The target was the ribonuclease P protein component from Flavobacteriales.

Target sequence: MKLTFGKNEKLKSRKAFDELFSDGKTFVSHPIRFVYKIKPKADYNIRVGVSVGKKKFKYAVDRNLLKRRAKEAYRLNKLLLEPNENYSVDLVMIYTSTKHQPFEVIEQSVKTLLEKLNEAIQTKKD

Starting minibinder sequence: VAELFKQLKKLNMDDVDEFDDFFWSVIDAYMNAEDEEELEEILKLAIKFLKKILKHKGKKASPLKLKKATKKNVRENKRELYREYFNYMN

In silico complex, binder last:
């Protein structure tokens, strides 16, 4: 089975961003923070966005590199999220460091956070 | 929450890591609040933080952006904080 990160898995709606940050919950494992909202099942399983602040990395090339590393870490580990028939998830991954971290460090944080997120999804009532 | 008021007073608005850490401490406190008294204190903290952000940008706080500390307004005030956070960070 291919580990993909398709167009339908990307969080793009301004409305979804507004709701996510107003209502969402968060986990942190430096250098990554998850902001997430578990929602009644819609026509998708998960939508993912990545944020790297200009205040932390002035140059676009650095921000894009870190965004790609976080997306790759998600893509390689997304099967840690077990299928759920009752819920969909909106997620933003935020890079919290002012330093370039190696991919291995970013990946371990994303793995840890995906495990926490899966537990939250599978134990959610309502 | 008392500790966060103390931290806000000393917050260096030009230090991006201090700003970022403080913002998420406020959000974490909001998410972990267990009663209405704690929520009211966090709202007071959030309003003061928003005022400090706007002063740092050289702008005056709009009366329409700073609402009373009520349960109805918690979500709206949190949304305003996120908006200013992302504006500051980007």
């Amino acid at each position: 089975m291919k580990l993909t990160f398709g167009k339908n898995e990307k969080l793009k709606s301004r409305k979804a961003f507004d709701e996510l940050f107003s209502d969402g919950k968060t986990f942190v494992s430096h250098p990554i923070r998850f902001v997430y909202k578990i929602k009644p099942k819609a026509d998708y399983n998960i939508r993912v966005g990545v944020s790297v602040g200009k205040k932390k990395f002035k140059y676009a090339v650095d921000r894009n590199l870190l965004k790609r590393r976080a997306k790759e870490a998600y893509r390689l580990n997304k099967l840690l999220l077990e299928p759920n028939e009752n819920y969909s998830v909106d997620l933003v991954m935020i890079y919290t460091s002012t330093k370039h971290q190696p991919f291995e460090v970013i990946e371990q944080s994303v793995k840890t956070l995906l495990e926490k997120l899966n537990e939250a999804i599978q134990t959610k009532k309502d | 929450v008392a500790e966060l008021f103390k931290q806000l007073k000393k917050l260096n608005m030009d230090d991006v890591d201090e700003f970022d850490d403080f913002f998420w401490s406020v959000i974490d406190a909001y998410m972990n609040a267990e009663d209405e008294e704690e929520l009211e204190e966090i709202l007071k903290l959030a309003i003061k933080f928003l005022k400090k952000i706007l002063k740092h940008k050289g702008k005056k706080a709009s009366p329409l952006k700073l609402k009373k500390a009520t349960k109805k307004n918690v979500r709206e005030n949190k949304r305003e904080l996120y908006r200013e956070y992302f504006n500051y960070m980007n």

All structures and outcomes here were computed, and none was confirmed by experiment.

## Mutant 1: Trp24→Glu

Upon Trp24→Glu in the binder, the complex was predicted to form less readily. Trp24, on helix 2, had rested against target Arg33, Val35 and Ile94, and the mutant could not be placed reliably. A charged glutamate was probably a poor cover for this largely nonpolar patch of strands.

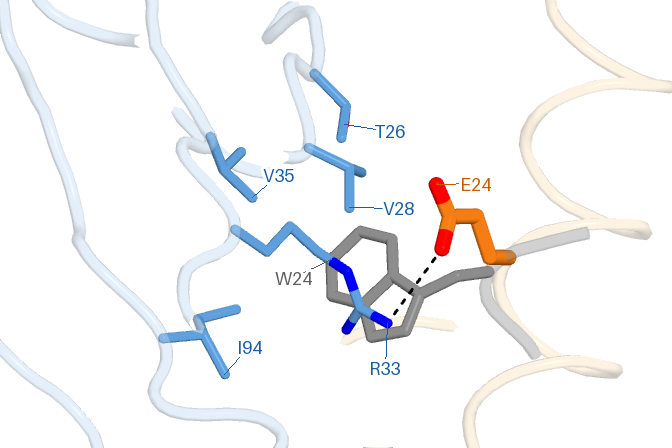
Trp24→Glu, with the old side chain in gray, the new in orange, and target residues including Arg33, Val35 and Ile94 in blue. Each close-up shows one of several predicted models, with close polar atoms joined by dashes; some don't hold up in repeat predictions, and the text doesn't count them.

## Mutant 2: Tyr88→Asp

Our model suggested that Tyr88→Asp greatly hindered recognition of the target. Near the end of helix 4, Tyr88 had lain against target Lys55 and hydrogen-bonded to it through its own backbone. Aspartate has the same backbone, so the mutant's uncertain placement hinted that the ring mattered.

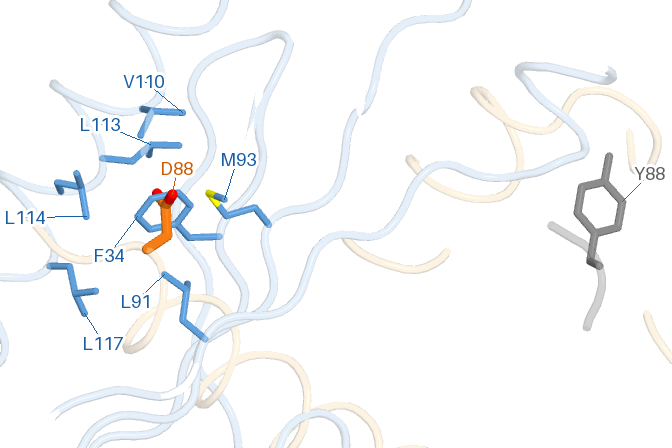
Tyr88→Asp laid onto the earlier design's pose, with target residues including Phe34, Leu91 and Met93.

## Mutant 3: Tyr82→Ile

Carrying Tyr82→Ile, the binder was expected to bind the target less readily. Tyr82 on helix 4 had leaned on target Phe21, and no dependable arrangement emerged without it. Branched isoleucine may have fitted that aromatic surface less well than a flat ring.

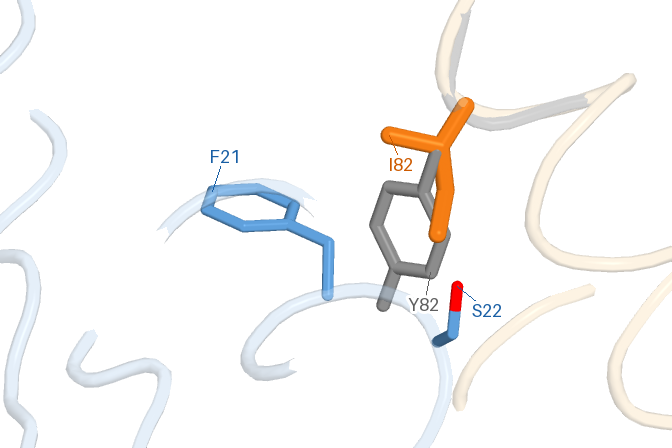
Tyr82→Ile with target Phe21 and Ser22.

## Mutant 4: Arg75→Ser, Asn77→Trp

Owing to Arg75→Ser and Asn77→Trp, both on helix 4, the modelled complex weakened. Arg75 had formed a salt bridge with target Asp23, while Asn77 had no consistent partner. The mutant's position was uncertain. Losing the charge pair was a plausible cause, though the bulky tryptophan could also have contributed.

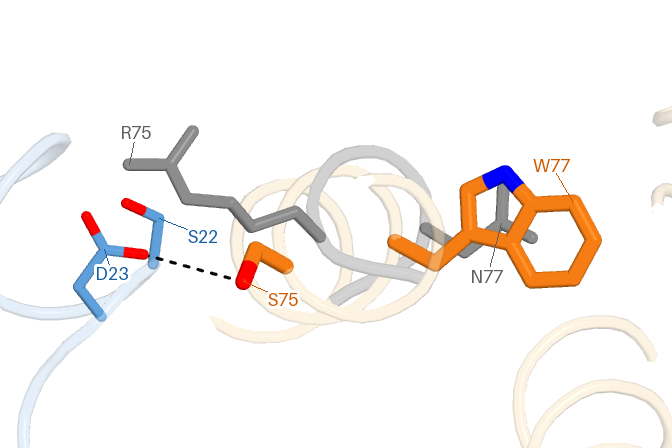
Arg75→Ser and Asn77→Trp with target Ser22 and Asp23.

## Mutant 5: Arg75→Ala, Phe86→Asp

For Arg75→Ala with Phe86→Asp, the model gave severely impaired binding. These helix 4 mutations removed the salt bridge to target Asp23 and put a charge where Phe86 had met target Phe21. Either could have explained why no convincing complex emerged.

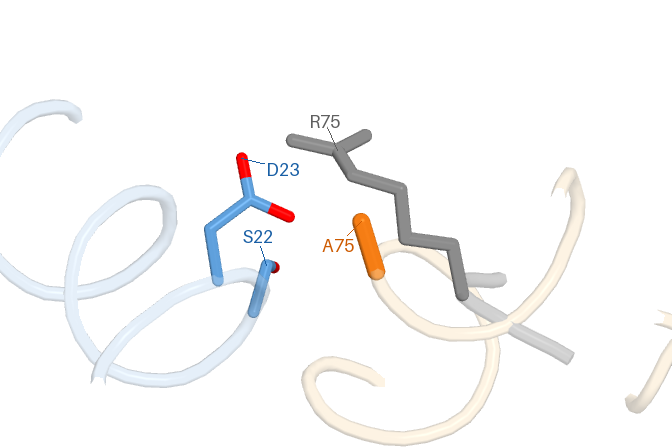
Arg75→Ala with target Ser22 and Asp23.

## Mutant 6: Tyr82→Phe

Against the target, Tyr82→Phe made for a better predicted binder. The ring stayed against target Phe21, binder Phe86 reached target Ile94, and binder Lys78 lost its hydrogen bond to the backbone of target Ser22. Shedding the hydroxyl probably suited the nonpolar surroundings. This mutant became the best design so far and the basis for further mutation.

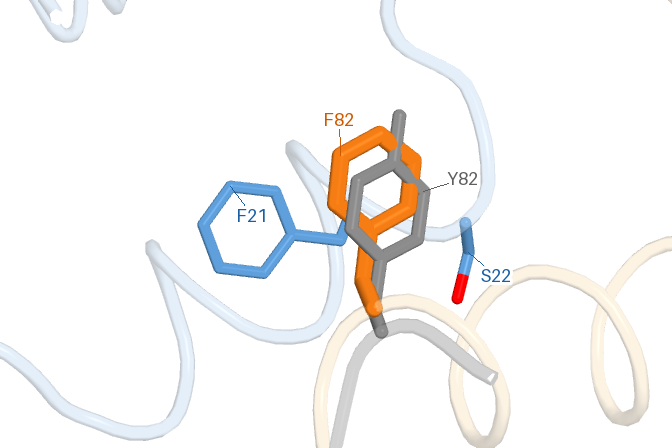
Tyr82→Phe with target Phe21 and Ser22.

## Mutant 7: Asp17→Leu, Arg75→Val

Upon Asp17→Leu and Arg75→Val, the complex was predicted to form far less readily. Asp17 on helix 2 had paired with target Lys56, and binder Arg75 with target Asp23. Nonpolar replacements could make neither salt bridge, which may be why the binder found no clear seat.

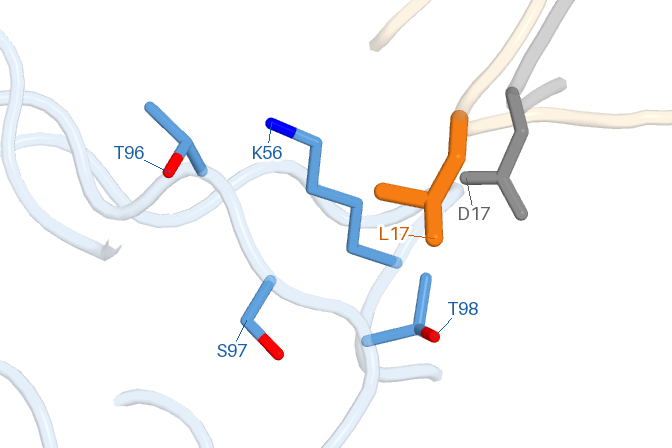
Asp17→Leu with target Lys56, Thr96, Ser97 and Thr98.

## Mutant 8: Met31→Leu, Arg75→Ala

Our model suggested that Met31→Leu with Arg75→Ala hindered recognition. Met31 on helix 2 had rested on target Lys25, whereas leucine only grazed target Gly24 and Thr26. Ala75 brushed target Ser22 and lacked the salt bridge to Asp23. Binder Arg79 and Phe86 also lost their packing with target Asp18 and Ile94, respectively, suggesting a wider loosening.

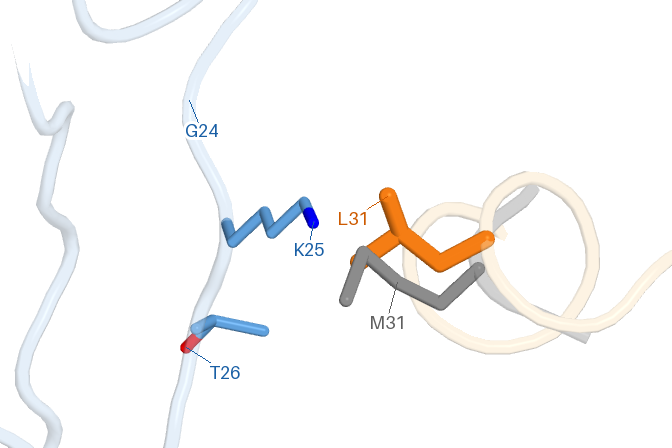
Met31→Leu with target Gly24, Lys25 and Thr26.

## Mutant 9: Lys78→Leu, Phe82→Asn

With Lys78→Leu and Phe82→Asn, the binder was expected to bind much less readily. Lys78 on helix 4 had hydrogen-bonded to the backbone of target Gly24, and Phe82 had covered target Phe21. The mutant had no trustworthy placement, perhaps because leucine lacked the donor group and asparagine lacked the ring.

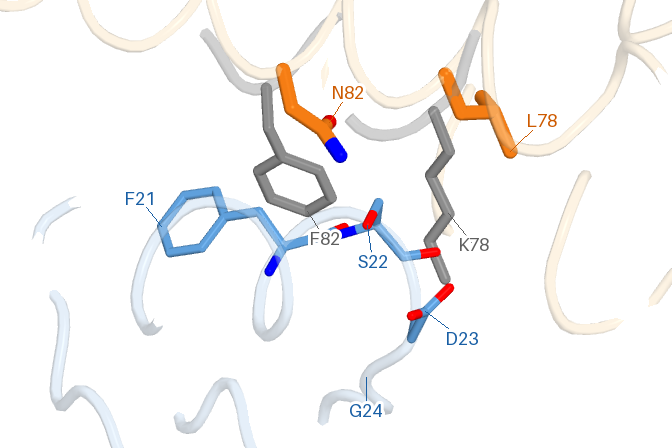
Lys78→Leu and Phe82→Asn with target Phe21 through Gly24.

## Mutant 10: Ile27→Leu, Arg79→Thr

Owing to Ile27→Leu and Arg79→Thr, the modelled complex weakened. Position 27 on helix 2 lost its faint contact with target Thr26. Arg79 on helix 4 had lain along target Asp18 and Ser22, which the shorter threonine scarcely reached. Binder Phe86 also left target Ile94, and a restored hydrogen bond from binder Lys78 to target Ser22 apparently did not compensate.

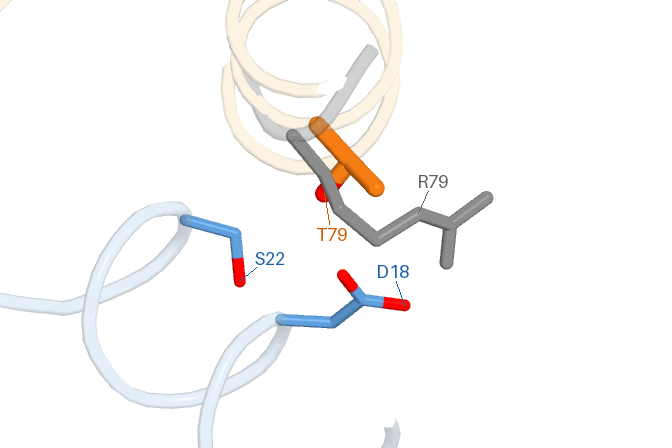
Arg79→Thr with target Asp18 and Ser22.

## Mutant 11: Phe82→Met, Tyr88→Asp

The computed result for Phe82→Met with Tyr88→Asp was greatly impaired binding. The rings that had met target Phe21 and Lys55 were gone, and the binder's orientation was unresolved. Tyr88→Asp had already been very costly alone, so this said little about methionine.

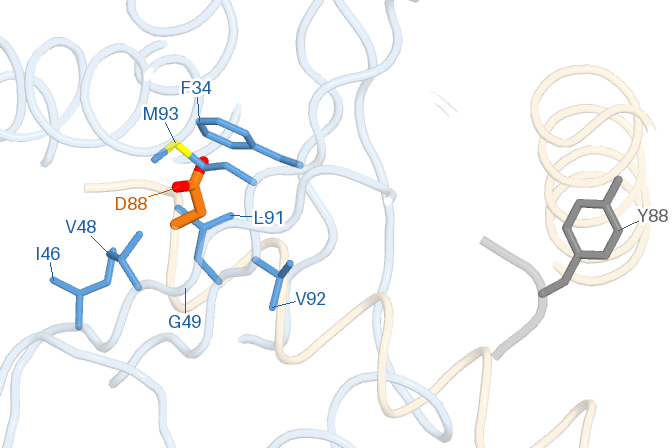
Tyr88→Asp laid onto the earlier design's pose, with target residues including Phe34, Val48 and Met93.

## Mutant 12: Ile27→Gln, Tyr88→Gly

Against the target, Ile27→Gln and Tyr88→Gly made for a far worse predicted binder. Ile27 had only skimmed target Thr26, while Tyr88 had held target Lys55. No reliable complex emerged. Glycine removed the ring and may have frayed the helix end, although its effect was not isolated.

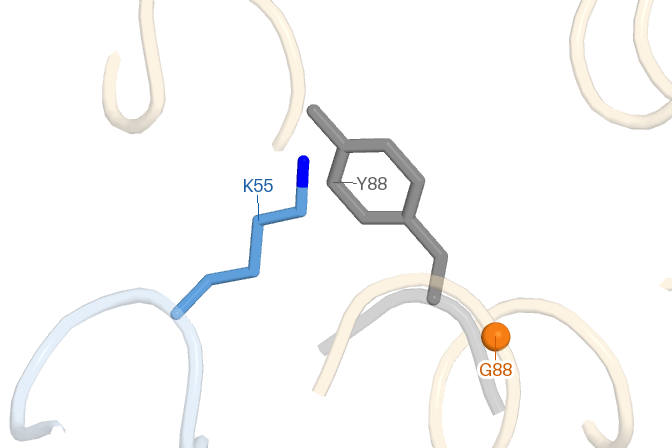
Tyr88→Gly with target Lys55.

## Mutant 13: Trp24→Phe, Lys78→Arg

Upon Trp24→Phe and Lys78→Arg, the complex was predicted to form more readily. Phe24 kept contact with target Arg33 and Ile94 but not Val35. Whereas Lys78 had bonded to the target backbone at Gly24, Arg78 did so at Phe21, Ser22 and Gly24, and nestled against target Ser22 and Asp23. Its broad guanidinium group probably suited the carbonyls exposed at the end of the target's helix.

Meanwhile, binder Arg75 approached the like-charged target Lys37, and binder Phe86 slipped off target Ile94. Neither mutation could be credited alone, and both entered the best design so far.

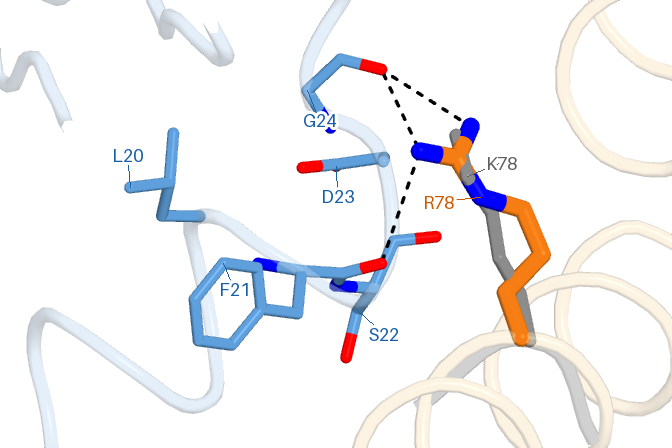
Lys78→Arg with target Leu20 through Gly24.

## Mutant 14: Arg78→Thr, Tyr88→Gln

Our model suggested that Arg78→Thr with Tyr88→Gln strongly hindered recognition. Threonine was probably too short to reproduce arginine's hydrogen bonds to the target backbone, and glutamine offered no ring to target Lys55. The mutant's placement was too doubtful to assign new contacts.

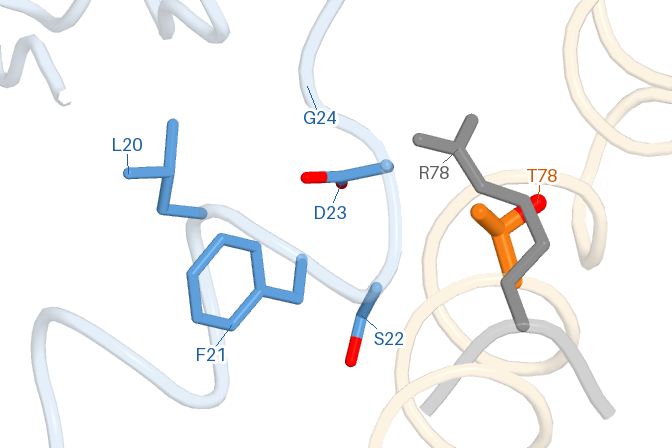
Arg78→Thr laid onto the earlier design's pose, with target Leu20 through Gly24.

## Mutant 15: Met31→Gln, Arg83→Tyr

Carrying Met31→Gln and Arg83→Tyr, the binder was expected to bind more readily. Gln31 stayed against target Lys25 and traded packing with target Thr26 for a hydrogen bond to its backbone. On helix 4, Arg83 had sat near the similarly positive target Arg14. Tyr83 instead hydrogen-bonded to target Arg14 and Asp18 and lay against Arg14 and Phe21, plausibly replacing repulsion with attraction.

Binder Arg79 reached target Phe21 and binder Phe86 regained target Ile94, while binder Asn90 lost its bond to the backbone of target Lys54. Both mutations joined the best design so far, their separate shares unknown.

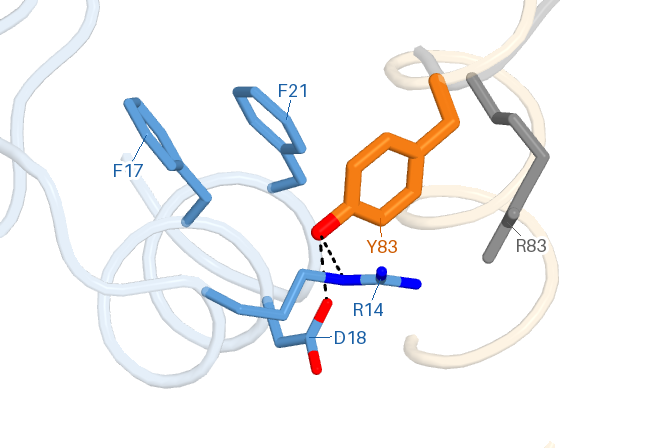
Arg83→Tyr with target Arg14, Phe17, Asp18 and Phe21.

## Mutant 16: Phe24→Asp, Met89→Asn

Owing to Phe24→Asp and Met89→Asn, the modelled complex weakened sharply. Phe24 had covered target Arg33, Val35 and Ile94 in the best design so far. Met89 on helix 4 had made backbone-to-backbone hydrogen bonds with target Lys54 and Lys55 and leaned on Lys56. Small polar replacements likely sacrificed packing at both sites, and no clear arrangement remained.

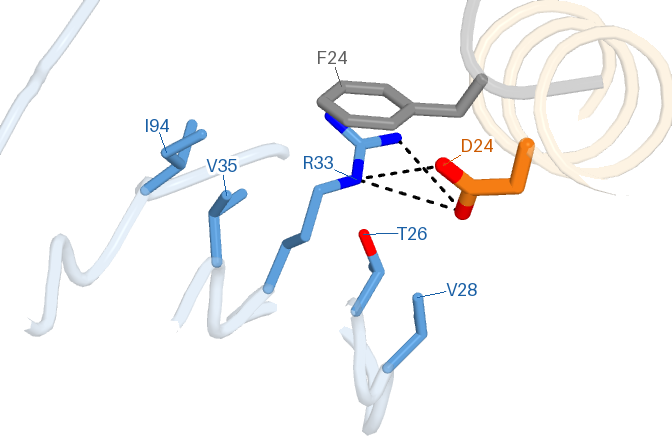
Phe24→Asp with target residues including Arg33, Val35 and Ile94.

## Mutant 17: Val16→Ser, Phe86→Tyr

For Val16→Ser with Phe86→Tyr, the model gave heavily impaired binding. Val16 on helix 2 had contacted target Lys55 and Lys56, but serine kept only Lys55, adding a hydrogen bond to its backbone. Tyr86 retained target Phe21 but met Ser51 instead of Ile94, perhaps because its hydroxyl disfavored that nonpolar spot.

Binder Tyr88 lost its backbone bond to target Lys55, yet binder Arg79, Tyr83 and Met89 gained contacts. These shifts did not fully explain so large a drop.

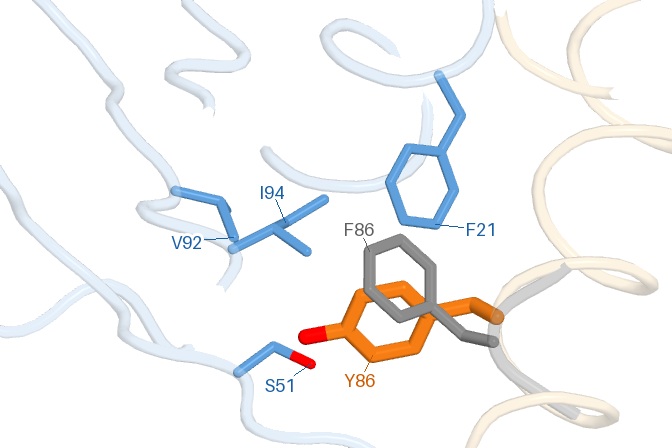
Phe86→Tyr with target Phe21, Ser51, Val92 and Ile94.

## Mutant 18: Asp28→Gln, Arg79→Asn

Against the target, Asp28→Gln and Arg79→Asn made for a much worse predicted binder. Position 28 on helix 2 lost its light contact with target Thr26 and Arg33. Arg79 had rested on target Asp18 and Phe21, while asparagine merely grazed that helix.

Binder Arg78 lost its hold on target Ser22 and Gly24, and binder Tyr83 its hydrogen bond to target Arg14. New contacts, including a salt bridge from binder Glu80 to target Arg14, apparently fell short of offsetting this.

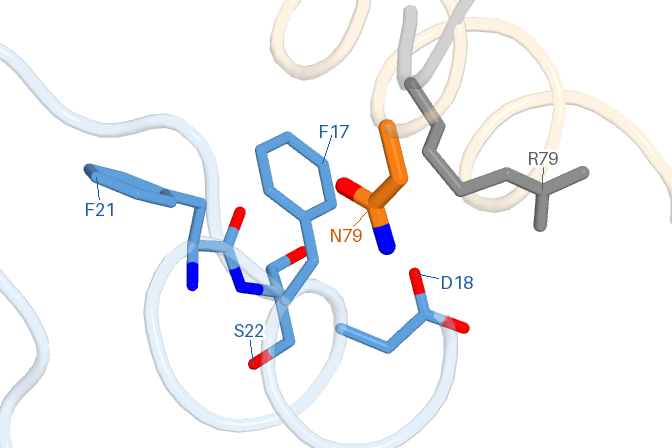
Arg79→Asn with target Phe17, Asp18, Phe21 and Ser22.

## Mutant 19: Val16→Arg, Phe82→Ile

Upon Val16→Arg and Phe82→Ile, the complex was predicted to form far less readily. Val16 had sat against target Lys55 and Lys56, which would probably repel arginine. Phe82 had contacted target Phe21 and Val35, and isoleucine had already fared poorly at that position. The mutant could not be positioned with any certainty.

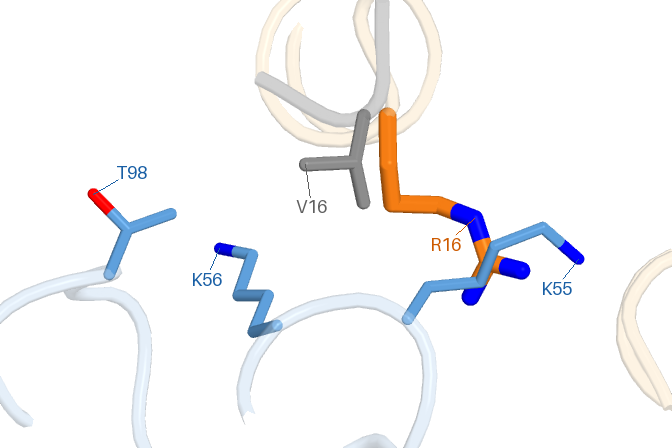
Val16→Arg laid onto the earlier design's pose, with target Lys55, Lys56 and Thr98.

## The best design

Mutant 15 was the best overall and was predicted to bind far better than the start, with a confidently modelled interface. It carried Trp24→Phe, Met31→Gln, Lys78→Arg, Tyr82→Phe and Arg83→Tyr.

Final sequence: VAELFKQLKKLNMDDVDEFDDFFFSVIDAYQNAEDEEELEEILKLAIKFLKKILKHKGKKASPLKLKKATKKNVRENRRELFYEYFNYMN

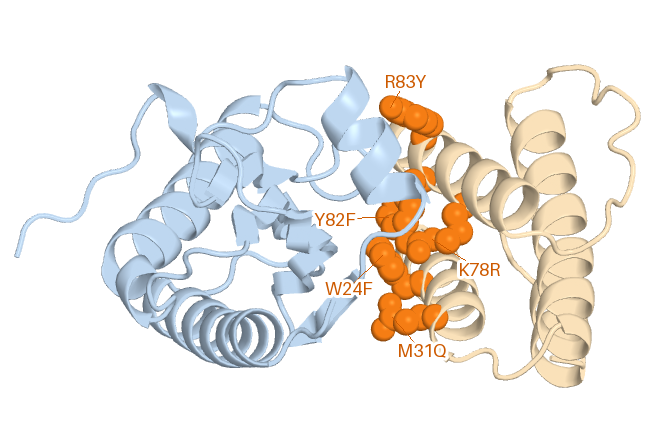
The final complex, with the target pale blue, the binder pale orange and side chains changed from the start as orange spheres.

## What the predictions favored

The predictions favored aromatic side chains at binder positions 24, 82 and 86 over the target's nonpolar Phe21, Val35 and Ile94. Phenylalanine at 82 was the only improvement shown in isolation. Around the target's helix and the residues following it, the preferred design had long, hydrogen-bonding side chains: Arg75 for target Asp23, Arg78 and Gln31 for exposed target backbone, Arg79 along target Asp18, and Tyr83 beside target Arg14. The target's Lys54–Lys56 loop was met by the binder's acidic Asp17 and Asp20, by packing from Val16, and by both packing and backbone bonds from Tyr88 and Met89.

Although much of the evidence came from paired mutations, the predictions argued against acids at binder positions 24, 86 or 88, losing the ring at 82 or 88, shortening the arginines at 75, 78 or 79, and placing positive charge beside target Arg14 or the lysine loop.